Editing a nanobody against a Xanthomonas XVIPCD domain-containing protein

The target is an XVIPCD domain-containing protein from Xanthomonas campestris pv. translucens.

Target sequence: MHQQCVAGTQALDRQLGRSPDAASACMAASLTDLAARSGLERVDRVLLSEGGRNAQAGERVFVVQGDPKDPDHRWAQMPTDEAVHTPVAQSFERLAEFDQQQALAQTQQAAMQQEVQQQAQRQGAV

Starting nanobody sequence: DVQLVESGGGLVQPGGSLRLSCAASGDLLDLNAVGWYRQAPGKQRELVATITNFGFPNYADSVKGRFTISRDNAKNTVYLQMNSLRPEDTAVYYCNAELRGGGSPRVDYWGQGTLVTVSS

In silico complex, binder last:
Amino acid sequence: MHQQCVAGTQALDRQLGRSPDAASACMAASLTDLAARSGLERVDRVLLSEGGRNAQAGERVFVVQGDPKDPDHRWAQMPTDEAVHTPVAQSFERLAEFDQQQALAQTQQAAMQQEVQQQAQRQGAV
Amino acid sequence: DVQLVESGGGLVQPGGSLRLSCAASGDLLDLNAVGWYRQAPGKQRELVATITNFGFPNYADSVKGRFTISRDNAKNTVYLQMNSLRPEDTAVYYCNAELRGGGSPRVDYWGQGTLVTVSS
Repeated sequence: MHQQCVAGTQALDRQLGRSPDAASACMAASLTDLAARSGLERVDRVLLSEGGRNAQAGERVFVVQGDPKDPDHRWAQMPTDEAVHTPVAQSFERLAEFDQQQALAQTQQAAMQQEVQQQAQRQGAV
Repeated sequence: DVQLVESGGGLVQPGGSLRLSCAASGDLLDLNAVGWYRQAPGKQRELVATITNFGFPNYADSVKGRFTISRDNAKNTVYLQMNSLRPEDTAVYYCNAELRGGGSPRVDYWGQGTLVTVSS
């Protein structure tokens, strides 16, 4: 996930004529956390929002799973300003806490299912 | 929920032009795609054109080169410019919005439809 967000951010920097910098590193980490929390399995593209006649381009940043030209792509977004200003360490701390919470929830569900099955066996062993 | 309101349908002669509009509630950038489907009497609803939240258009083969889809993000409106209209383009045209963010199931929103009649 993180390497895909780094690659996507580097491609975005090249498209914009930018050199990679600290904002790029912050964005890649923020987008890794976003993609994981949003249930994406991979990140194929990193894109900025389009501008309109009365709106500025780039107010939001997107992570995309699939082809952006395909209406069935999966995606998540966050404010660009937040993505580039959230410290890298903070993004990875938040991601690690999310992963730990998911692992704990899986363990608790398995334990509850085992307890329910054990009680059913006791009731049936008369 | 997303509400979609179509306008611009009517009666036009073969070779003529119409422009359909679809005004959406909410932000077009939060939708995977907005576009147009059509349904003629006794036929299944078919895709005409879509534009993704990233601005990429898609067209059915039957309308390529004649129809152009575009959007105005400030007005939350999608347009279908229909040129060189033919009698077989006669149908009710429906605006559709597709949402499939993150790991969520696909959701479709539909407008009420606008009638396009191409006749001499």

All structures and binding effects here are computed, not measured, and may be mistaken.

1. Q: The binder's Asn32, in CDR1, hydrogen-bonds to target Trp75 and the backbone of Pro71 and His73. Its Asn58, in CDR2, bonds to the backbone of target Lys69. Do Asn32Glu and Asn58Tyr together reduce affinity? A: Yes, predicted affinity falls sharply, and no reliable binding pose emerges. The longer side chains probably disrupt close hydrogen bonds, though either edit could be responsible. The starting design remains the incumbent, the best so far and the basis for the next variant.

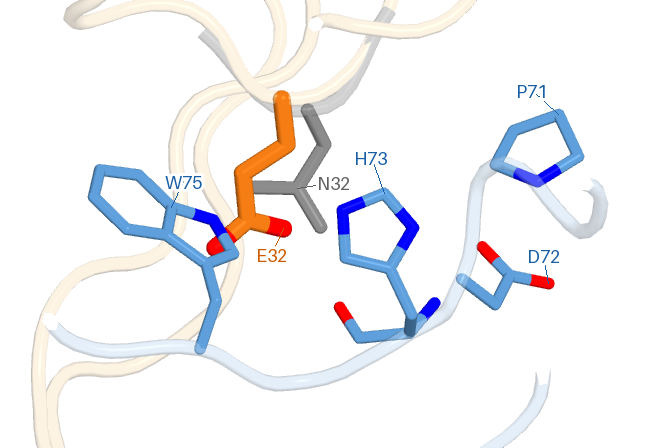
Asn32Glu laid onto the earlier pose, with the old side chain gray, the new one orange, and target Pro71, Asp72, His73 and Trp75 blue. Throughout, dashed lines are the polar contacts of just the one model drawn; the description keeps to bonds found in a majority of the models.

2. Q: The binder's Phe54, in CDR2, nestles against target Leu47, Phe62, Val64, Pro68 and His73. Could Phe54Trp cost the binder some grip? A: Yes, the modelled grip loosens greatly. The binder's placement becomes uncertain, suggesting that this largely hydrophobic patch fits a phenyl ring but not the larger indole.

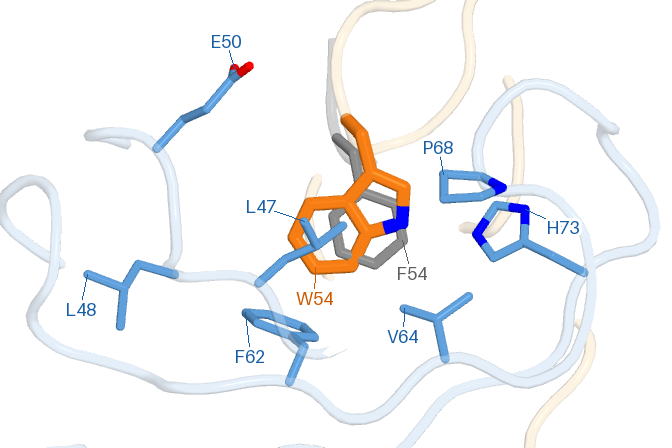
Phe54Trp among target Leu47, Phe62, Val64, Pro68 and His73.

3. Q: The binder's Thr52, in CDR2, hydrogen-bonds to the backbone of target Pro68 and rests against Lys69 and Pro71. Evaluate Thr52Phe: better binder, worse binder, or equivalent? A: A much worse binder is predicted, with no dependable pose. Phenylalanine lacks the hydrogen-bonding hydroxyl and probably crowds the target loop.

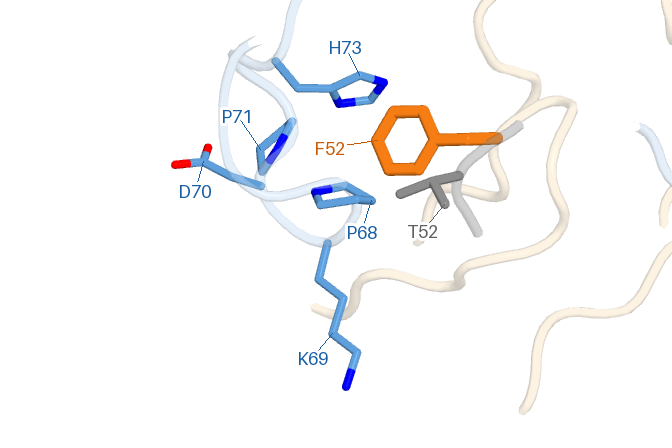
Thr52Phe beside target Pro68, Lys69 and Pro71.

4. Q: The binder's Asn32 bonds to target Pro71, His73 and Trp75, and its Asn53, in CDR2, also bonds to His73. Do Asn32Tyr and Asn53Arg reduce affinity? A: Yes, computed affinity drops steeply, and the complex cannot be placed with confidence. Two large side chains may overfill this spot, but their effects cannot be separated.

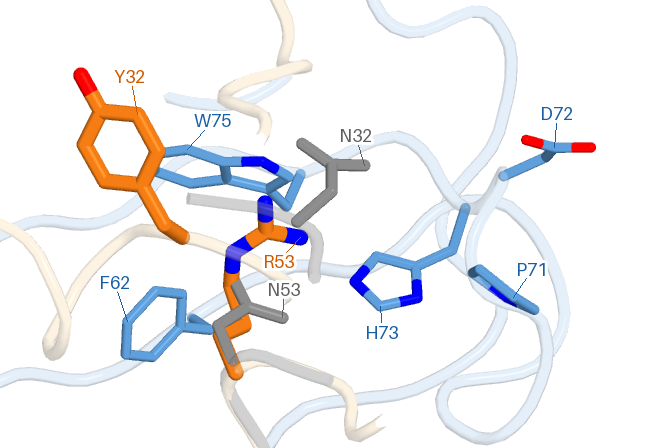
Asn32Tyr and Asn53Arg near target Phe62, Pro71, His73 and Trp75.

5. Q: The binder's Arg106, in CDR3, forms a salt bridge with target Asp72. Could Arg106Glu cost some grip? A: Yes, the predicted grip loosens. Glutamate finds no lasting partner, probably because Asp72 repels it. Binder Ala33 also loses touch with target Pro71, and binder Gly102 loses its hydrogen bond to target Arg74.

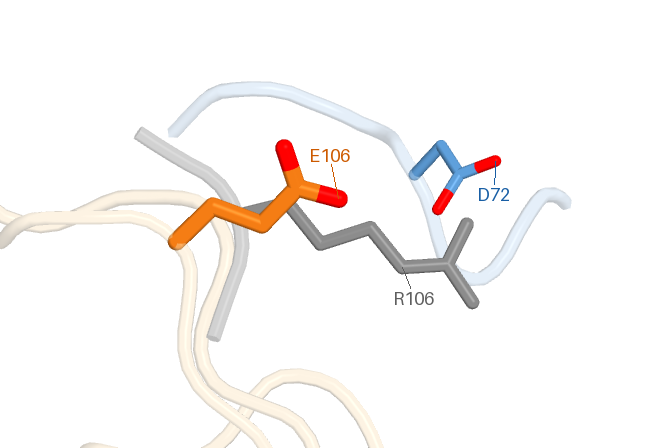
Arg106Glu with target Asp72.

6. Q: The binder's Asn32 bonds to target Pro71, His73 and Trp75, while its Gly101, in CDR3, only grazes Arg74 and Trp75. Evaluate Asn32Pro with Gly101Arg: better, worse, or equivalent? A: Worse, by prediction. Both new residues lean on target Trp75, and the proline also meets His73. However, Asn32's hydrogen bonds vanish, as do the salt bridges from binder Arg71 to target Glu50 and from binder Arg106 to target Asp72. These losses probably outweigh the packing, though neither edit can be singled out.

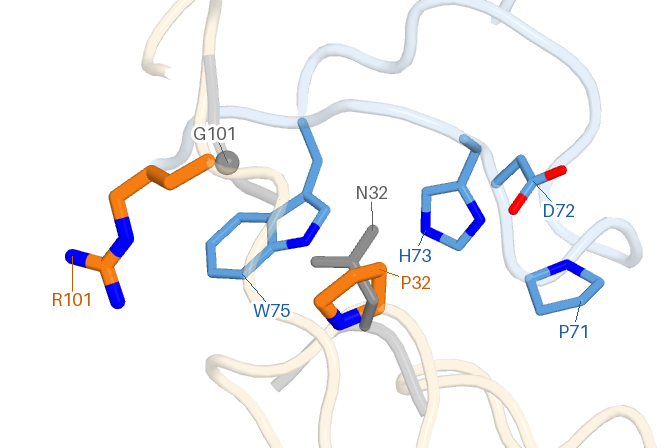
Asn32Pro and Gly101Arg beside target Pro71, Asp72, His73 and Trp75.

7. Q: The binder's Thr52 sits against target Pro68, Lys69 and Pro71. Does Thr52Lys reduce affinity? A: Yes, a large reduction is predicted, and no convincing pose remains. Flexible lysine fares like rigid phenylalanine, suggesting that threonine's small size and hydroxyl are what suit this loop.

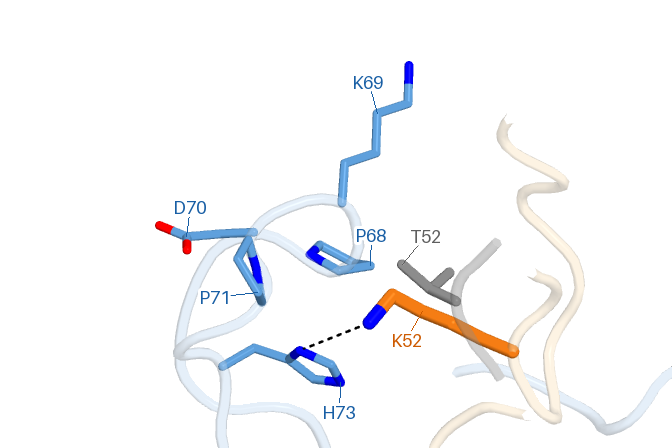
Thr52Lys beside target Pro68, Lys69, Asp70 and Pro71.

8. Q: The binder's Gly55, in CDR2, just brushes target Glu50. Could Gly55Lys cost some grip? A: Yes, the modelled grip loosens severely, and the binding geometry becomes uncertain. A lysine near a glutamate might have been attractive, so the contacts do not explain this result.

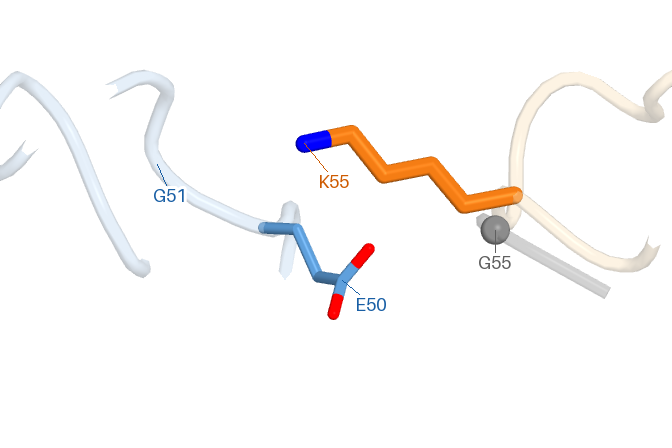
Gly55Lys near target Glu50 and Gly51.

9. Q: The binder's Gly101 makes only glancing contact with target Arg74 and Trp75. Evaluate Gly101Pro: better, worse, or equivalent? A: A better binder is predicted. The proline ring lies against Trp75, and binder Arg100 gains a hydrogen bond to the backbone of target Asp72. Besides adding nonpolar contact, proline restricts the backbone and may hold CDR3 in a useful shape. This variant becomes the incumbent.

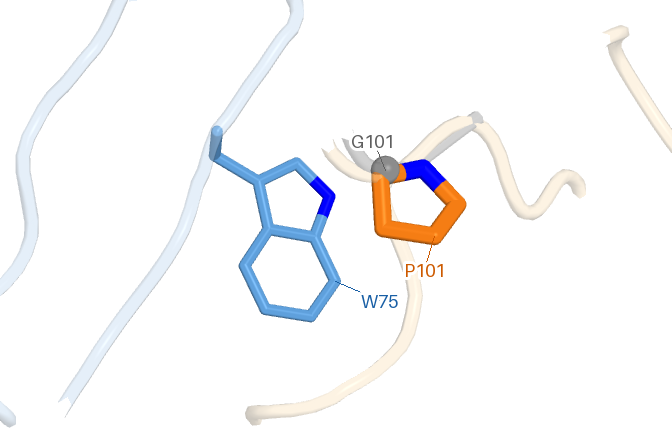
Gly101Pro with target Trp75.

10. Q: The binder's Gly103, in CDR3, shares a backbone-to-backbone hydrogen bond with target Ser38. Does Gly103Phe reduce affinity? A: Yes, predicted affinity falls far below the incumbent's. The ring contacts target Ser38 and Gly39, and binder Asp30 picks up a bond to target Gln77, but the backbone bond is lost. Having no side chain probably lets glycine approach closely enough to make it.

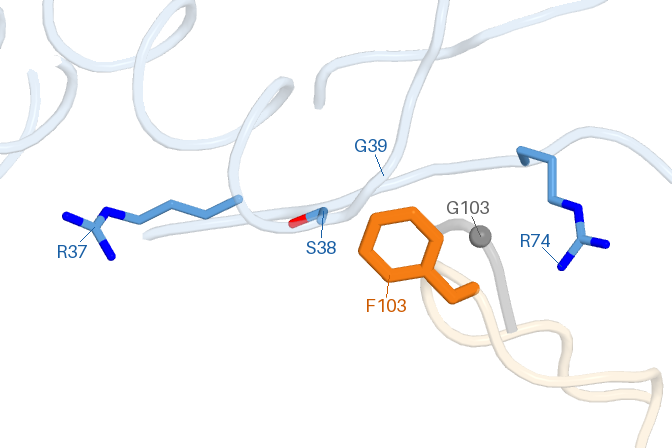
Gly103Phe near target Arg37, Ser38, Gly39 and Arg74.

11. Q: The binder's Asn53 hydrogen-bonds to target His73. Could Asn53Gln cost some grip? A: No, the computed grip tightens. Glutamine bonds to and presses against both His73 and Trp75 of the target, and binder Asn32 gains packing with His73. One extra methylene apparently lets the same amide group reach both rings. The edit joins Gly101Pro in the incumbent.

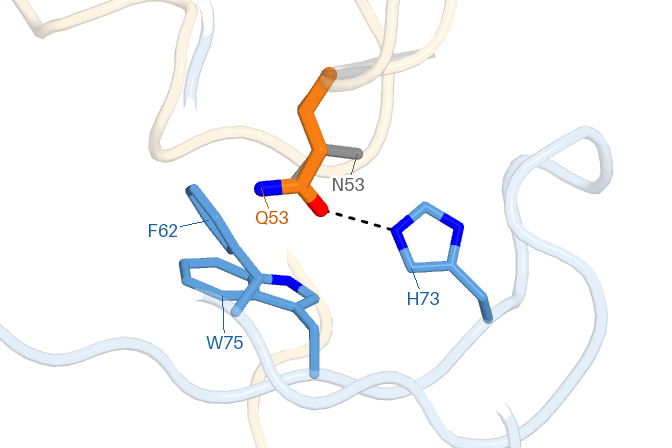
Asn53Gln beside target Phe62, His73 and Trp75.

12. Q: The binder's Leu29, in CDR1, scarcely reaches target Ser49, Glu50 and Phe62. Evaluate Leu29Phe: better, worse, or equivalent? A: About equivalent in predicted binding. The ring spreads across target Glu50, Gly51, Gly52 and Arg60, while binder Asn32 loses its packing with His73. Hydrophobic bulk may earn little on this polar surface. The incumbent stands.

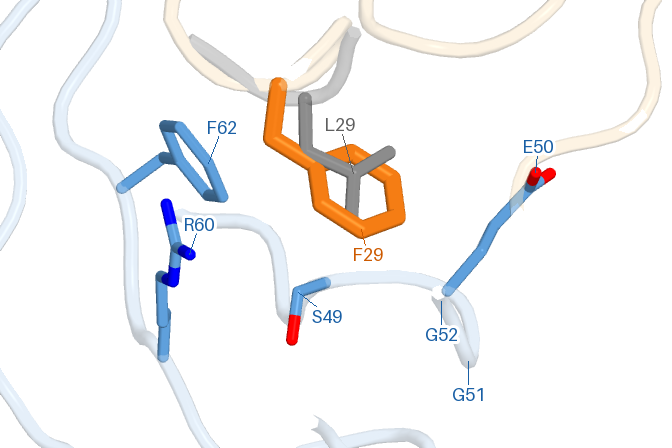
Leu29Phe near target Glu50, Gly51, Gly52 and Arg60.

13. Q: At the same loosely engaged binder position, beside target Ser49, Glu50 and Phe62, does Leu29Thr reduce affinity? A: No, it leaves predicted affinity roughly as is. Threonine hydrogen-bonds to target Arg60, but that may only repay the cost of displacing water. The edit is not kept.

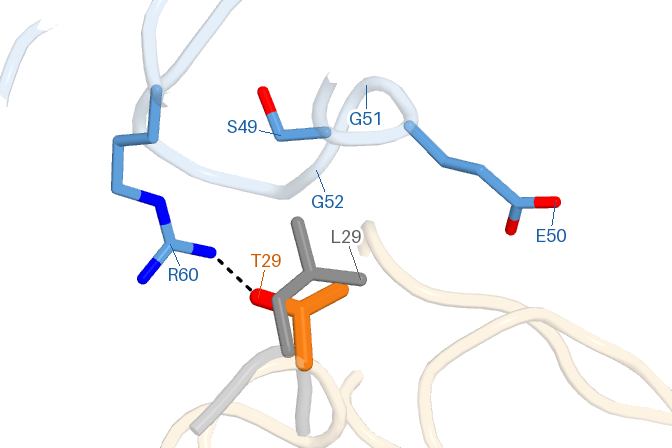
Leu29Thr near target Ser49, Glu50 and Arg60.

14. Q: The backbone of the binder's Gly102, in CDR3, bonds to target Arg74 and the backbone of Trp75. Could Gly102Ala cost some grip? A: No, the modelled grip stays about as before. Alanine keeps the Trp75 bond and touches target Ser38 and Leu40, while binder Pro101 takes over the Arg74 bond. Binder Arg100 gains packing with target Asp72, but binder Gln53 loses its packing with His73. Gains and losses seem to cancel, and the incumbent stands.

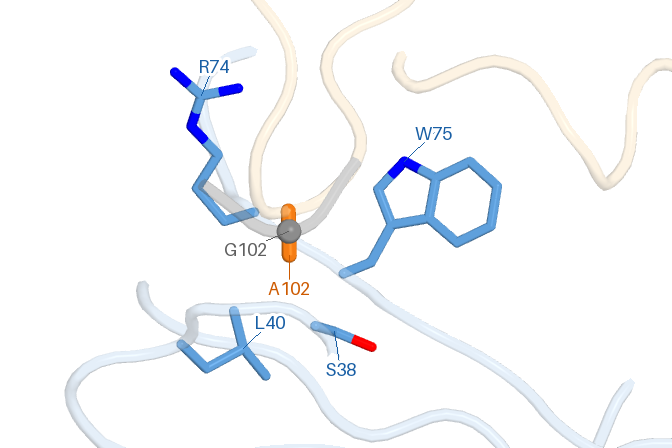
Gly102Ala among target Ser38, Leu40, Arg74 and Trp75.

15. Q: The binder's Gly55 lies at the edge of contact with target Glu50. Evaluate Gly55Met: better, worse, or equivalent? A: Roughly equivalent, by prediction, so glycine stays. Methionine rests on Glu50, but binder Arg71 loses its salt bridge to that residue, perhaps an even trade. Since methionine is tolerated, size alone is unlikely to explain lysine's result here.

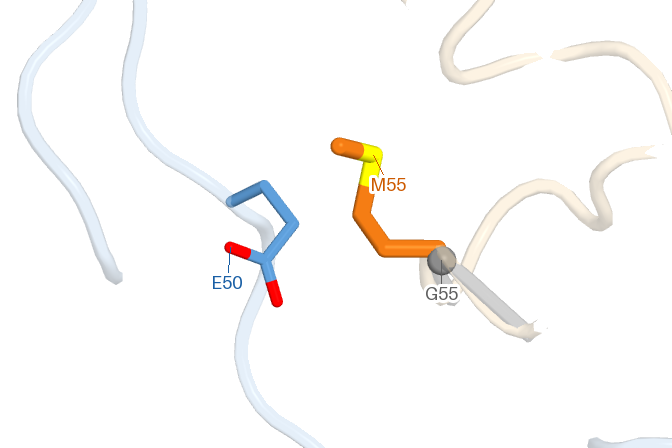
Gly55Met with target Glu50.

16. Q: The binder's Phe56, in CDR2, covers target Pro68 and Lys69. Does Phe56Val reduce affinity? A: Yes, it reduces computed affinity. Valine reaches only Lys69, and binder Gln53 loses its packing with target His73 and its bond to Trp75. The aromatic ring probably both spans the target loop and steadies CDR2.

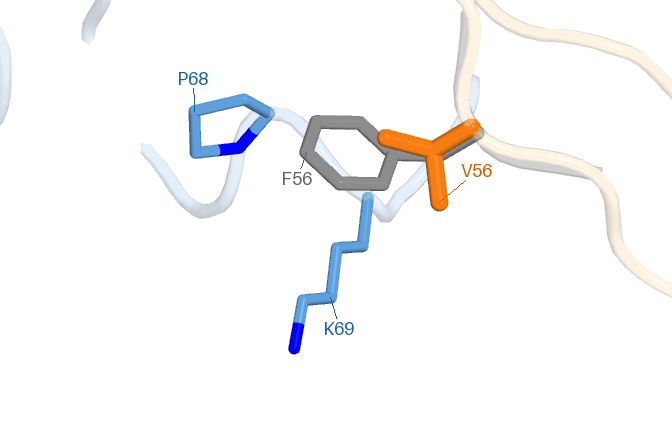
Phe56Val beside target Pro68 and Lys69.

17. Q: The binder's Gln53 bonds to and lies against target His73 and Trp75. Could Gln53Val cost some grip? A: Yes, the predicted grip loosens greatly. Valine only skims target Phe62, His73 and Trp75, apparently too short and certainly without an amide. CDR1 gains some contacts, but binder Asn32 and Glu98 lose theirs with target Pro71, and binder Arg71 loses its salt bridge.

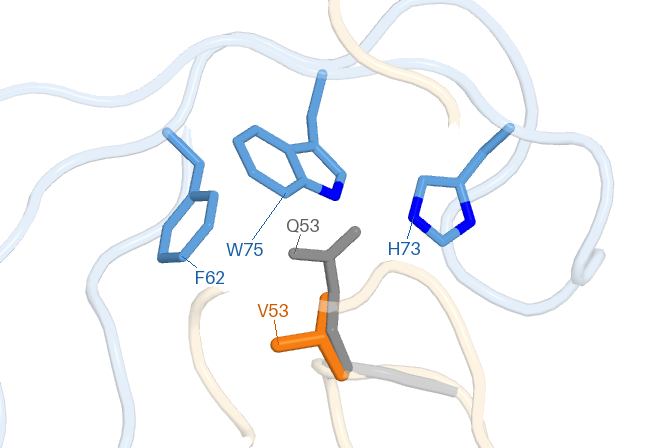
Gln53Val beside target Phe62, His73 and Trp75.

18. Q: The binder's Leu29 lightly brushes target Ser49, Glu50 and Phe62. Its Arg100, in CDR3, bonds to the backbone of target Asp72 and lies against the similarly charged Arg74. Evaluate Leu29Gln with Arg100Met: better, worse, or equivalent? A: A better binder is predicted. Glutamine rests on target Glu50 and bonds to its backbone, while methionine contacts target Asp72 and Arg74 without a positive charge. The new bond, relief of repulsion, or both may account for the gain, since neither edit is tested alone. Both enter the incumbent.

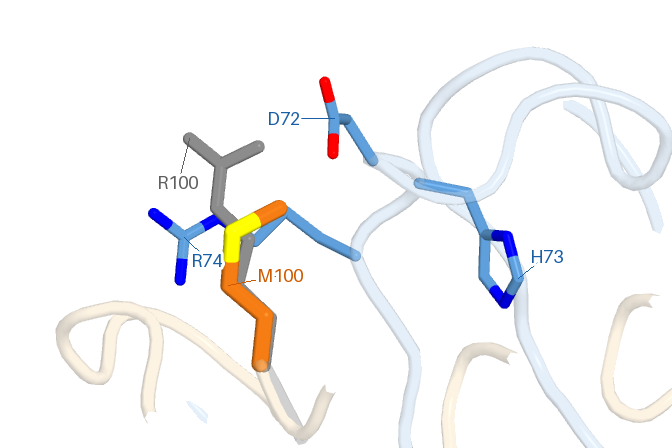
Arg100Met beside target Asp72, His73 and Arg74.

The best design overall carries Leu29Gln, Asn53Gln, Arg100Met and Gly101Pro, and is predicted to bind far better than the start, with a confidently modelled interface.

Final sequence: DVQLVESGGGLVQPGGSLRLSCAASGDLQDLNAVGWYRQAPGKQRELVATITQFGFPNYADSVKGRFTISRDNAKNTVYLQMNSLRPEDTAVYYCNAELMPGGSPRVDYWGQGTLVTVSS

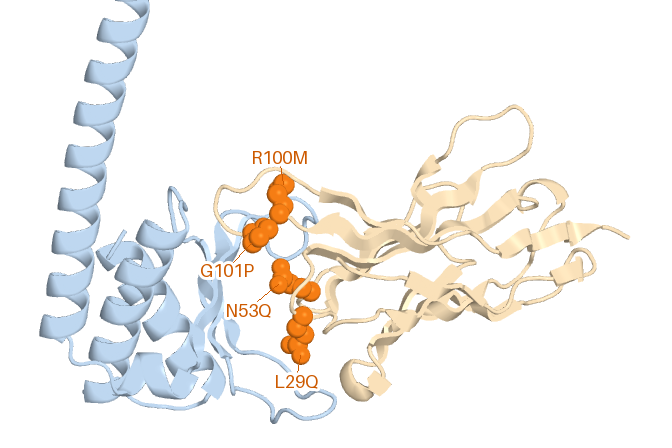
The whole final complex, with the target pale blue, the binder pale orange and the side chains that differ from the start as orange spheres.

The predictions favor a binder that closely follows the target from Pro68 to Trp75. In CDR2, that means a small hydroxyl-bearing Thr52, glutamine's longer amide at 53, Phe54 in the hydrophobic patch and an aromatic Phe56 over the loop. Binder Asn32 and Asn58 bond to the target backbone and appear worth keeping, although they are changed only in paired edits.

In CDR3, the predictions favor proline at 101 against target Trp75, glycine or alanine at 102, glycine at 103, and a positive Arg106 facing target Asp72. Neutral methionine at 100 and glutamine at the tolerant position 29 are favored as a pair.

They disfavor large side chains at binder positions 52 and 103, a bigger ring at 54, valine at 53 or 56, lysine at 55 and a negative charge at 106. New contacts alone often bring no predicted gain, so each must be weighed against the hydrogen bonds, salt bridges and packing it displaces.